Interviewer: The target is the DRBM domain of Ribonuclease 3 from Thermotoga sp.: DYKTALQEIVQSEHKVPPEYVLVRTEKNDGDRIFVVEVRVDGKTIATGRGRTKKEAEKEAARIAYEKLLK

The starting antibody Fv, numbered sequentially along each chain, is: VH: EVQLVQSGAEVKKPGASVKVSCKASGYTFTSYYMHWVRQAPGQGLEWMGRIDPEDGETNYAQKFQGRVTMTRDTSISTAYMELSRLRSDDTAVYYCARSASGYWGQGTLVTVSS VL: QSVLTQPPSVSEAPRQRVTISCSGSSSISGLVIFHWYQQLPGKAPKLLIYYNFLRAAGVSDRFSGSKSGTSASLAISGLQSEDEADYYCAAWDLILKRSVFGGGTKLTVL

Predicted structure:
Amino acid sequence: DYKTALQEIVQSEHKVPPEYVLVRTEKNDGDRIFVVEVRVDGKTIATGRGRTKKEAEKEAARIAYEKLLK
Amino acid sequence: EVQLVQSGAEVKKPGASVKVSCKASGYTFTSYYMHWVRQAPGQGLEWMGRIDPEDGETNYAQKFQGRVTMTRDTSISTAYMELSRLRSDDTAVYYCARSASGYWGQGTLVTVSS
Amino acid sequence: QSVLTQPPSVSEAPRQRVTISCSGSSSISGLVIFHWYQQLPGKAPKLLIYYNFLRAAGVSDRFSGSKSGTSASLAISGLQSEDEADYYCAAWDLILKRSVFGGGTKLTVL
């Protein structure tokens, strides 16, 4: 679970967990796409997109994890 | 506005101890680790350790194990670093820094000389 | 046998781009996060880049960071005389919960 893995990374250095912020919803031919940012200390690490807020958060966490460790 | 204000310069003899303070303001003191970093004259930065101000737990660099003690007083939002059995090569500017290093104190010069 | 190796100095002309490397030794774990600091003469270090690539508050987009495995790189574009400083990489070891600094790089803008 990338959200849990990312939380462990961020808390090891900052103590506070990452924050997930819904920044917009995009409409595209009847489909709704949620755009979520994951932030550390107020700074965006990554942005995720998904058909639900939960999916967008998981995508943001995965992208952030990969940016930090791969 | 986040500020870290350190105690003033100190002159010590070999064998003595020094305790440097770092008073935090502008944020919740217990929400971030406090790190201590030193810099000998003309040299680079050297990480000494960190303390969790919430519960007092510490992680020290191996080089300083047994000589460094980091503490805090949450009632006055102040972190402390004590270095014992001082030697001349402990002469350095000592800095506190919030978390991994977002904000730094102004530095405290500790001079160890006979 | 530095844990993090940086070139002792780099130089480049104004308005050009420079890259400062930071290479981890075999003793660094495979799970590290890099930060970069700028230190002007007589001043405390200032955070430039954290979490490999995030710019700290107030840091120009002329500064960028990247990571590849146990190595990191700081790039500075559009060099200005104000960029003359010492630059340090630091690695936070996610397993040991400890930090280490590189030896520092002195940047000269010629």
């Amino acid at each position: 679970d990338y959200k849990t893995a990312l939380q462990e990374i961020v808390q090891s250095e900052h103590k506070v967990p990452p924050e997930y912020v819904l920044v917009r919803t995009e409409k595209n031919d009847g489909d709704r796409i949620f755009v979520v940012e994951v932030r550390v200390d107020g700074k965006t690490i990554a942005t995720g997109r998904g058909r639900t807020k939960k999916e967008a958060e998981k995508e943001a966490a995965r992208i952030a994890y990969e940016k930090l460790l791969k | 506005e986040v500020q870290l204000v350190q105690s003033g310069a100190e002159v010590k003899k070999p064998g003595a101890s020094v305790k440097v303070s770092c008073k935090a303001s502008g944020y919740t003191f217990t929400s971030y680790y406090m790190h201590w970093v030193r810099q000998a004259p003309g040299q680079g930065l050297e990480w000494m350790g960190r303390i969790d101000p919430e519960d007092g737990e510490t992680n020290y660099a191996q080089k300083f194990q047994g000589r460094v003690t980091m503490t805090r007083d949450t009632s006055i939002s102040t972190a402390y670093m004590e270095l014992s059995r001082l030697r001349s090569d402990d002469t350095a500017v000592y800095y506190c820094a919030r978390s991994a290093s977002g904000y730094w104190g102004q530095g405290t010069l500790v001079t160890v000389s006979s | 046998q530095s844990v993090l190796t940086q070139p002792p100095s780099v130089s480049e002309a104004p308005r050009q781009r420079v890259t400062i490397s930071c290479s981890g030794s075999s003793s660094i774990s495979g799970l590290v996060i890099f930060h970069w600091y700028q230190q002007l003469p007589g001043k405390a270090p200032k955070l430039l880049i954290y979490y490999n690539f995030l710019r700290a508050a107030g840091v120009s987009d002329r500064f960028s960071g990247s990571k590849s495995g146990t190595s990191a790189s700081l790039a500075i574009s559009g060099l200005q005389s104000e960029d003359e400083a010492d630059y340090y990489c630091a690695a936070w070891d996610l397993i040991l919960k400890r930090s280490v600094f590189g030896g520092g790089t002195k940047l000269t803008v010629l």

Designer: Every structure and effect described here is a computed prediction, not a measurement.

Interviewer: What does light L31I do?

Designer: Light L31, in CDR-L1, rests against target L69. The mutation is predicted to be harmless. Isoleucine keeps that contact, probably because it is just as hydrophobic and similar in size. The starting design remains the running best.

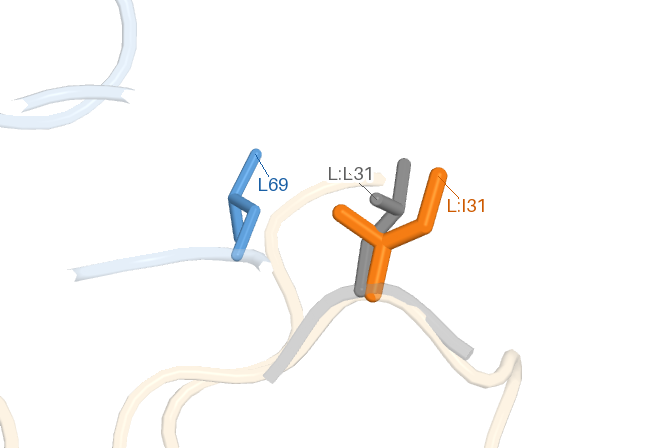
Light L31I beside target L69, with the old side chain in gray, the new one in orange and target residues in blue. The close-ups each come from a single predicted structure, whose polar contacts are dashed; the text goes by what most predictions agree on, which may be fewer bonds.

Interviewer: How about heavy T30D + light I33V + light A57V?

Designer: Light I33 packs against target I9 and L68, heavy T30 grazes target K15, and light A57 has no steady partner. Predicted affinity is about the same, so none is kept. The shorter valine at light 33 only brushes the target, suggesting that tight packing there is dispensable.

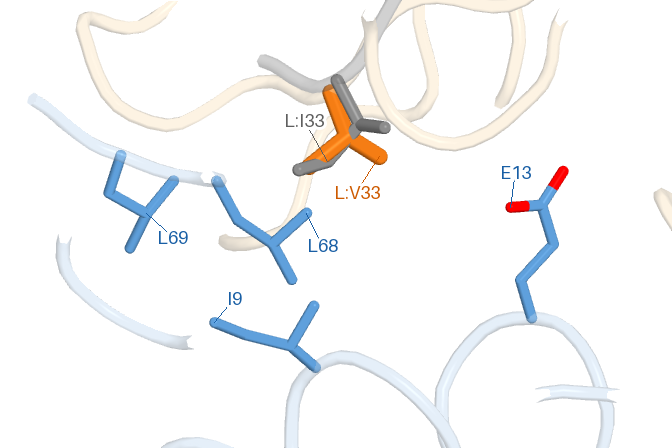
Light I33V with target I9, E13, L68 and L69.

Interviewer: And heavy A100S + heavy G102K + light L54I?

Designer: In CDR-H3, A100 lightly touches target E13 and G102 has no regular contact, while light L54 lies on target I45. The set is expected neither to help nor to hurt, and is dropped. Heavy S100 hydrogen-bonds to target E13 and H14, and light I54 adds target K43. However, light H35 and Y50 lose packing on E13 and K43, which may cancel the gains.

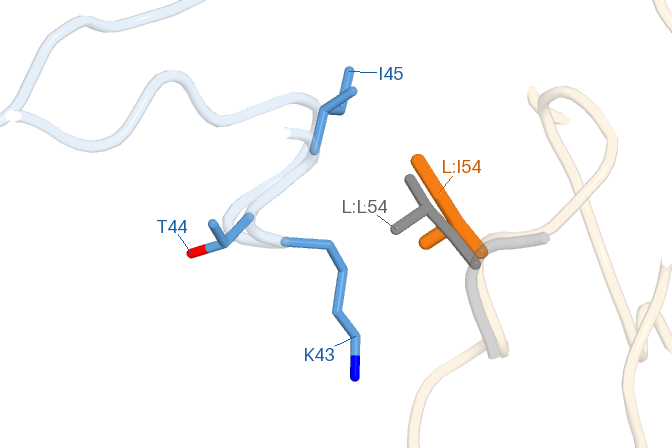
Light L54I with target K43, T44 and I45.

Interviewer: What happens with heavy R50L + D52E in CDR-H2?

Designer: Heavy R50 hydrogen-bonds to the backbone of target S12, and heavy D52 both packs and forms a salt bridge with target K15. This variant is expected to be a weaker binder and is discarded. Glutamate preserves the bridge but not the packing, leucine cannot make the hydrogen bond, and heavy Y33 slips off K15. Either mutation could be responsible.

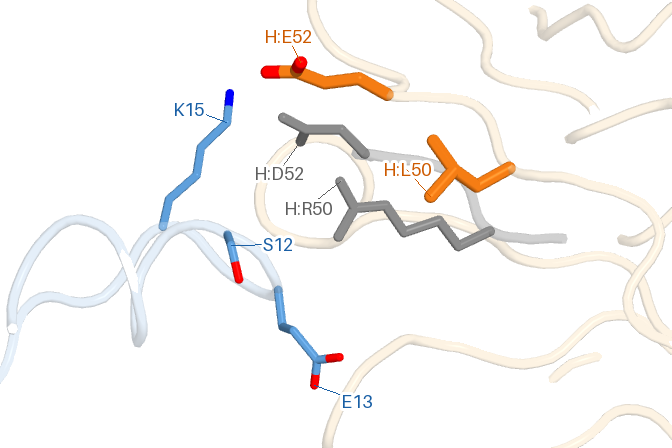
Heavy R50L + D52E with target S12, E13 and K15.

Interviewer: What about heavy E54Y + S99N?

Designer: Heavy E54 also forms a salt bridge with target K15, and heavy S99 skims target E13 and H14. Predicted affinity hardly moves, and the running best stands. Tyrosine gives up the bridge, while asparagine hydrogen-bonds to the H14 backbone. These may offset each other, or heavy D52 may be partner enough for the lysine.

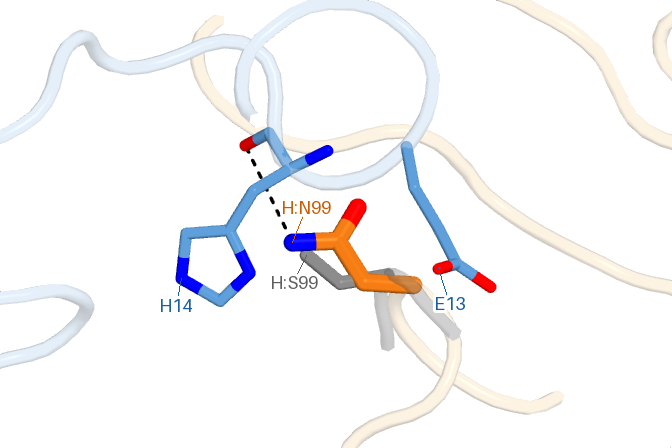
Heavy S99N with target E13 and H14.

Interviewer: How does heavy Y32F + light Y51R fare?

Designer: Heavy Y32 only grazes target H14 and K15, whereas light Y51, in CDR-L2, nestles among target V10, H14, V40 and L68. The pair is predicted to destabilize the complex severely and is rejected. No reliable binding pose emerges. A charged arginine in that largely hydrophobic patch is the likelier cause, though neither mutation appears alone.

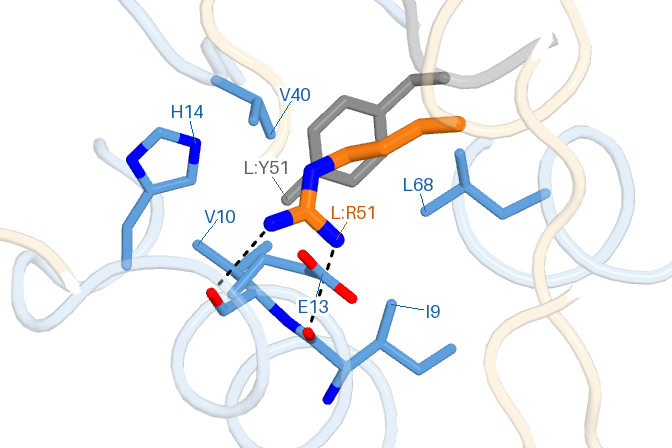
Light Y51R with target I9, V10, E13, H14, V40 and L68.

Interviewer: What of heavy Y33F + light A56S?

Designer: Heavy Y33 lies across target S12, E13 and K15, and light A56 makes no lasting contact. These mutations are predicted to be harmless, but are not carried forward. Phenylalanine covers the same residues, so the ring seems to matter more than the hydroxyl. The new serine just reaches target K43.

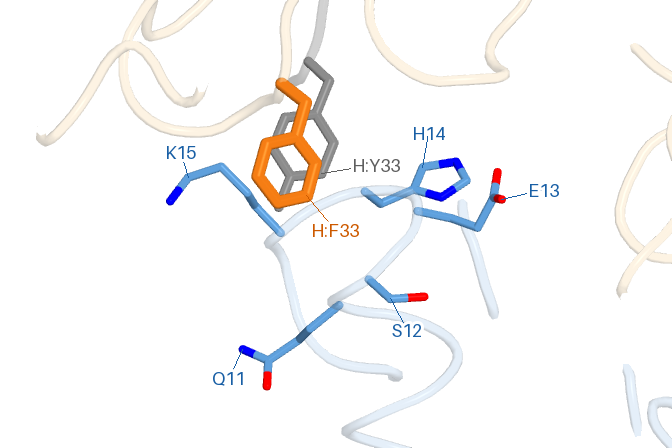
Heavy Y33F with target Q11, S12, E13, H14 and K15.

Interviewer: And light F53I + L94M?

Designer: Light F53 leans on target K67, and light L94, in CDR-L3, on target I9 and L69. The variant is expected to bind about as well as the running best, which stays. Isoleucine loses K67 and methionine retains only I9, so the lost contacts may be minor, or offset by new heavy-chain contacts with target H14 and V16.

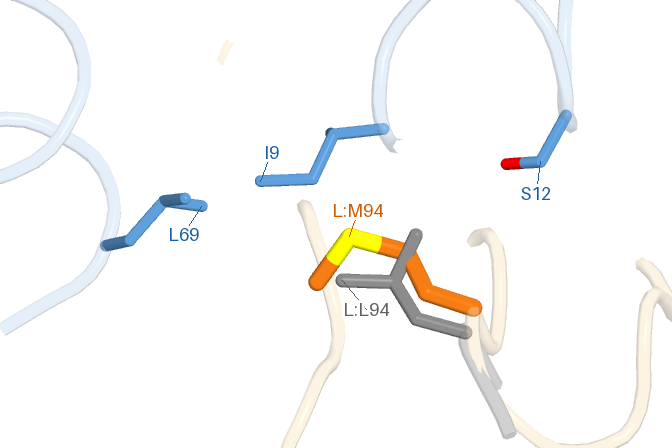
Light L94M with target I9, S12 and L69.

Interviewer: What does heavy S99I do by itself?

Designer: That CDR-H3 serine makes only glancing contact with target E13 and H14. Predicted affinity is higher, and this becomes the running best. Isoleucine has no steady target contact, so the effect looks indirect, perhaps through the shape of the loop. The pose shifts: heavy Y32 now packs against target V16 and D41, and heavy Y33 against H14, while light L31 and I33 ease away from target L69 and I9.

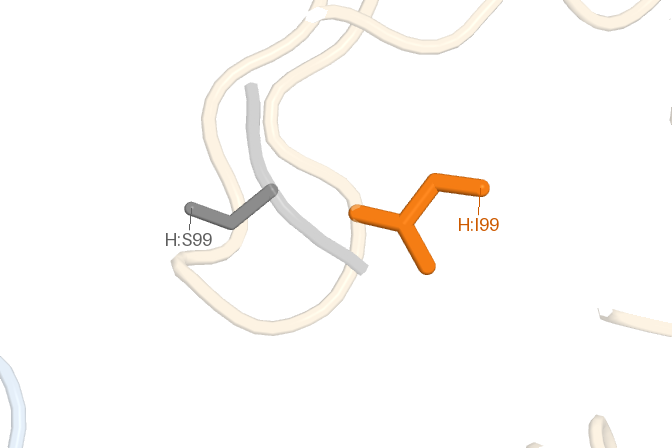
Heavy S99I, with the old binder laid onto the new pose and no target residue close enough to draw.

Interviewer: From there, what about light W92E + K97S?

Designer: Both sit in CDR-L3. W92 covers target S12 and E13 and hydrogen-bonds to S12, which light K97 also touches. The pair is expected to hurt badly and is not kept. The prediction no longer settles on a dependable pose. Plausibly, glutamate removes a broad aromatic surface and puts negative charge beside target E13, although losing the lysine may contribute.

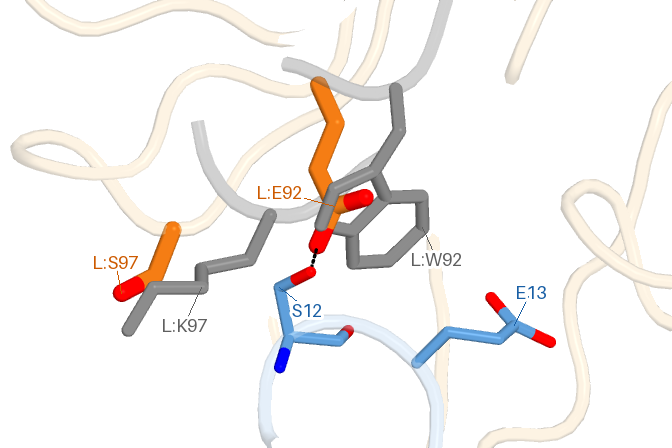
Light W92E + K97S with target S12 and E13.

Interviewer: And light L94K?

Designer: In the running best, light L94 packs against target I9. Predicted affinity is essentially unchanged, so leucine stays. Lysine leaves I9 and merely brushes target S12. With methionine also tolerated, this position appears undemanding.

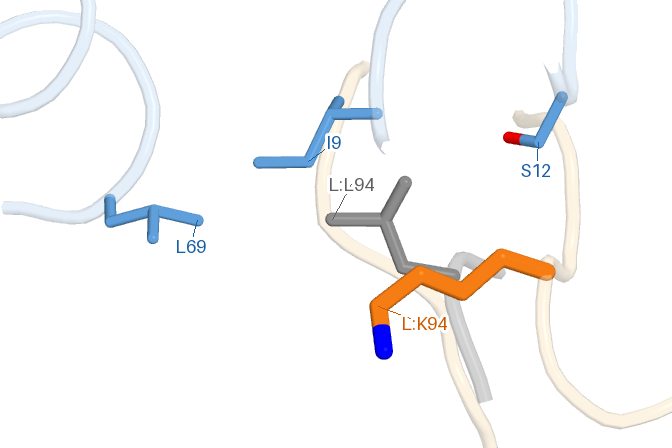
Light L94K with target I9, S12 and L69.

Interviewer: What comes of heavy R98G + light Y51I + light F53G?

Designer: Heavy R98 forms a salt bridge with target D41. Light Y51 hydrogen-bonds to target H14 and packs on V40, I45 and L68, and light F53 rests on target K67. This variant is expected to be a much weaker binder and is dropped. The bridge disappears, heavy Y32 also loses D41, and isoleucine holds only L68, which the glycine at light 53 just grazes. Blame cannot be divided, but both variants that replace light Y51 fare very poorly, suggesting that the patch needs a large ring.

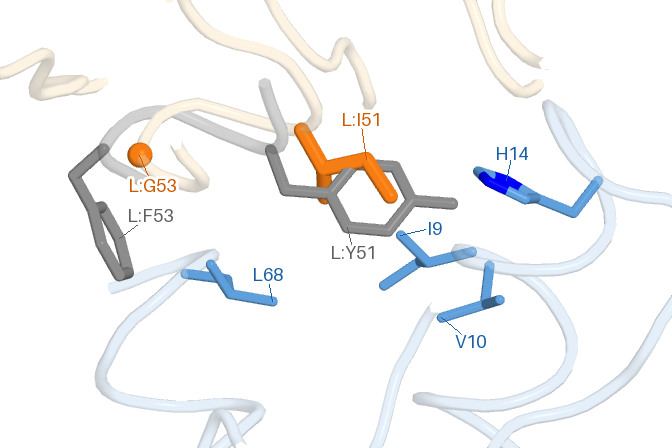
Light Y51I + F53G, with the old binder laid onto the new pose, beside target I9, V10, H14 and L68.

Interviewer: How about heavy A100G + light L31N + light I33P?

Designer: Heavy A100 now packs against target E13 and H14, light L31 grazes target L69, and light I33 sits on target L68. Together the mutations are predicted to be harmless, and the running best is unchanged. Proline keeps L68, while glycine and asparagine make only faint contacts. Again, CDR-L1 seems not to need its larger hydrophobic side chains.

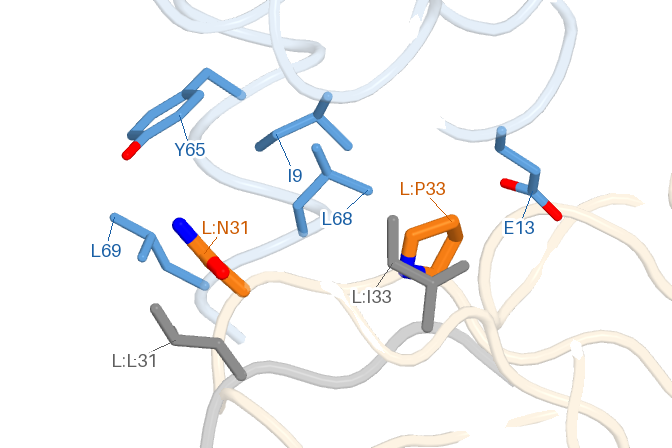
Light L31N + I33P with target I9, E13, Y65, L68 and L69.

Interviewer: What about light I33G + Y50F + F53Y?

Designer: Light I33 contacts target L68, the framework residue light Y50 packs on target K43, and light F53 on target K67. The combination is predicted to stabilize the complex and becomes the running best. Glycine scarcely touches L68, and phenylalanine keeps K43. The new tyrosine retains K67 and hydrogen-bonds to the backbone of target K70, while light Y51 gains a hydrogen bond to target E13. The added hydroxyl or the room freed at light 33 could explain the gain, but neither is isolated.

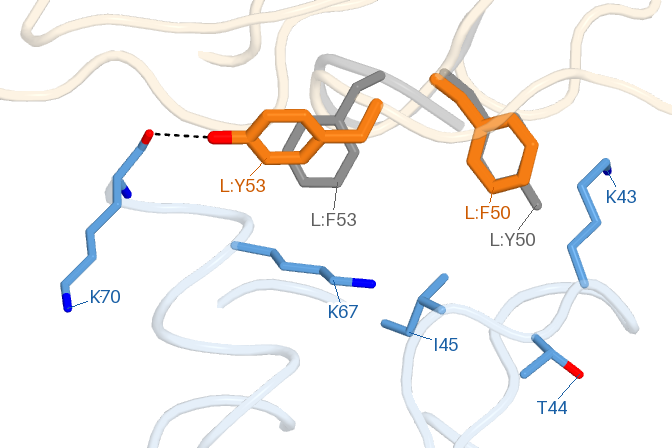
Light Y50F + F53Y with target K43, T44, I45, K67 and K70.

Interviewer: And light G33A + N52S on top of that?

Designer: Light G33 is barely in reach of target L68, and light N52 hydrogen-bonds to the backbone of target K67. The pair is expected to help, and is carried forward as the running best. Both new side chains touch the target only lightly, but their neighbors rearrange. Light V32 packs on target I9, light Y51 trades target L68 for L69 and loses its bond to E13, and heavy Y33 makes a backbone-to-backbone hydrogen bond with target H14. Small residues here may let the whole antibody settle better.

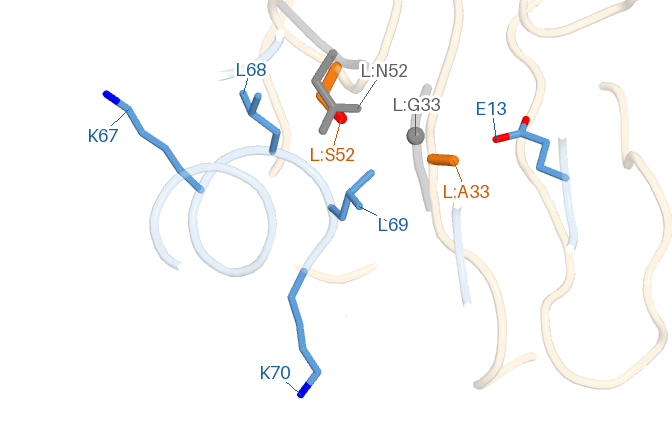
Light G33A + N52S with target E13, K67, L68, L69 and K70.

Interviewer: What happens with light A33I + Y53F?

Designer: Light A33 skims target E13 and L69, and light Y53 packs against target K67 and L68. Predicted affinity is far lower, so both mutations are rejected. Phenylalanine keeps the same partners. Isoleucine takes over target I9 from light V32, while heavy Y32 loses its packing on target D41 and heavy Y33 its backbone bond to H14. Bulk at light 33 may disturb the new arrangement, though the missing hydroxyl could matter too. Both residues come from the starting design, so their effect seems to depend on context.

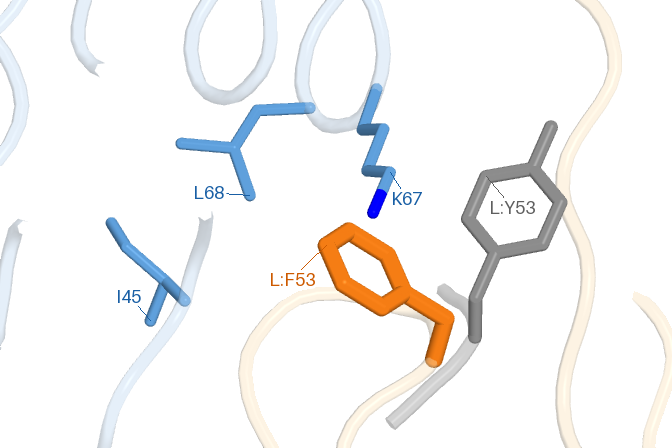
Light Y53F with target I45, K67 and L68.

Interviewer: And light F50Y + S52N?

Designer: Light F50 lies against target K43, and light S52 just touches target L68. The pair is predicted to be harmful and is not adopted. Tyrosine adds packing on target I45 and a hydrogen bond to the T44 backbone, and asparagine regains the K67 backbone. Yet heavy Y33 and A100 lose contacts with target H14, and light V32 leaves I9. The local bonds may come at the expense of the wider fit.

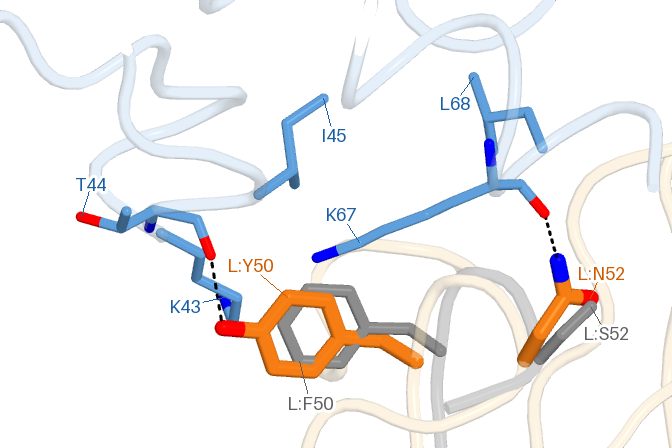
Light F50Y + S52N with target K43, T44, I45, K67 and L68.

Interviewer: Which design comes out best overall?

Designer: The one with heavy S99I and light I33A + Y50F + N52S + F53Y. Its modelled interface is confident, and it is expected to be a much stronger binder than the start. Its sequence is: VH: EVQLVQSGAEVKKPGASVKVSCKASGYTFTSYYMHWVRQAPGQGLEWMGRIDPEDGETNYAQKFQGRVTMTRDTSISTAYMELSRLRSDDTAVYYCARIASGYWGQGTLVTVSS VL: QSVLTQPPSVSEAPRQRVTISCSGSSSISGLVAFHWYQQLPGKAPKLLIFYSYLRAAGVSDRFSGSKSGTSASLAISGLQSEDEADYYCAAWDLILKRSVFGGGTKLTVL

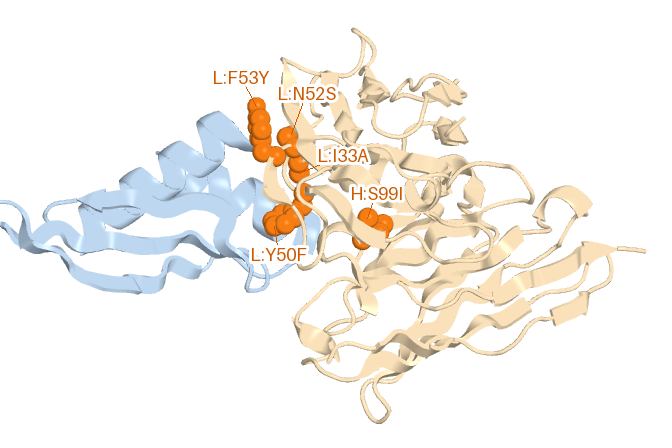
The whole final complex, with the target in pale blue, the binder in pale orange and side chains that differ from the start as orange spheres.

Interviewer: What does this target want from a binder?

Designer: The predictions favor aromatic rings on its hydrophobic and helical surfaces: light Y51 against target V40, I45 and L69, light W92 over target S12 and E13, and a ring at heavy 33 along target E13 to K15. Charged target residues are met by complementary partners, with heavy D52 and E54 at K15, heavy R98, Y32 and S101 at D41, and light H35 at E13.

They also favor isoleucine at heavy 99, apparently for an indirect effect, and small residues at light 33 and 52 alongside light F50 and Y53, although those light-chain preferences emerge only in combination. Light 31 and 94 look tolerant.

The predictions argue against putting charge in place of light Y51 or W92, shrinking light Y51 together with heavy R98 and light 53, changing heavy R50 and D52 together, or restoring the original light-chain residues in pairs. An extra hydrogen bond is no guarantee of higher predicted affinity when contacts elsewhere give way.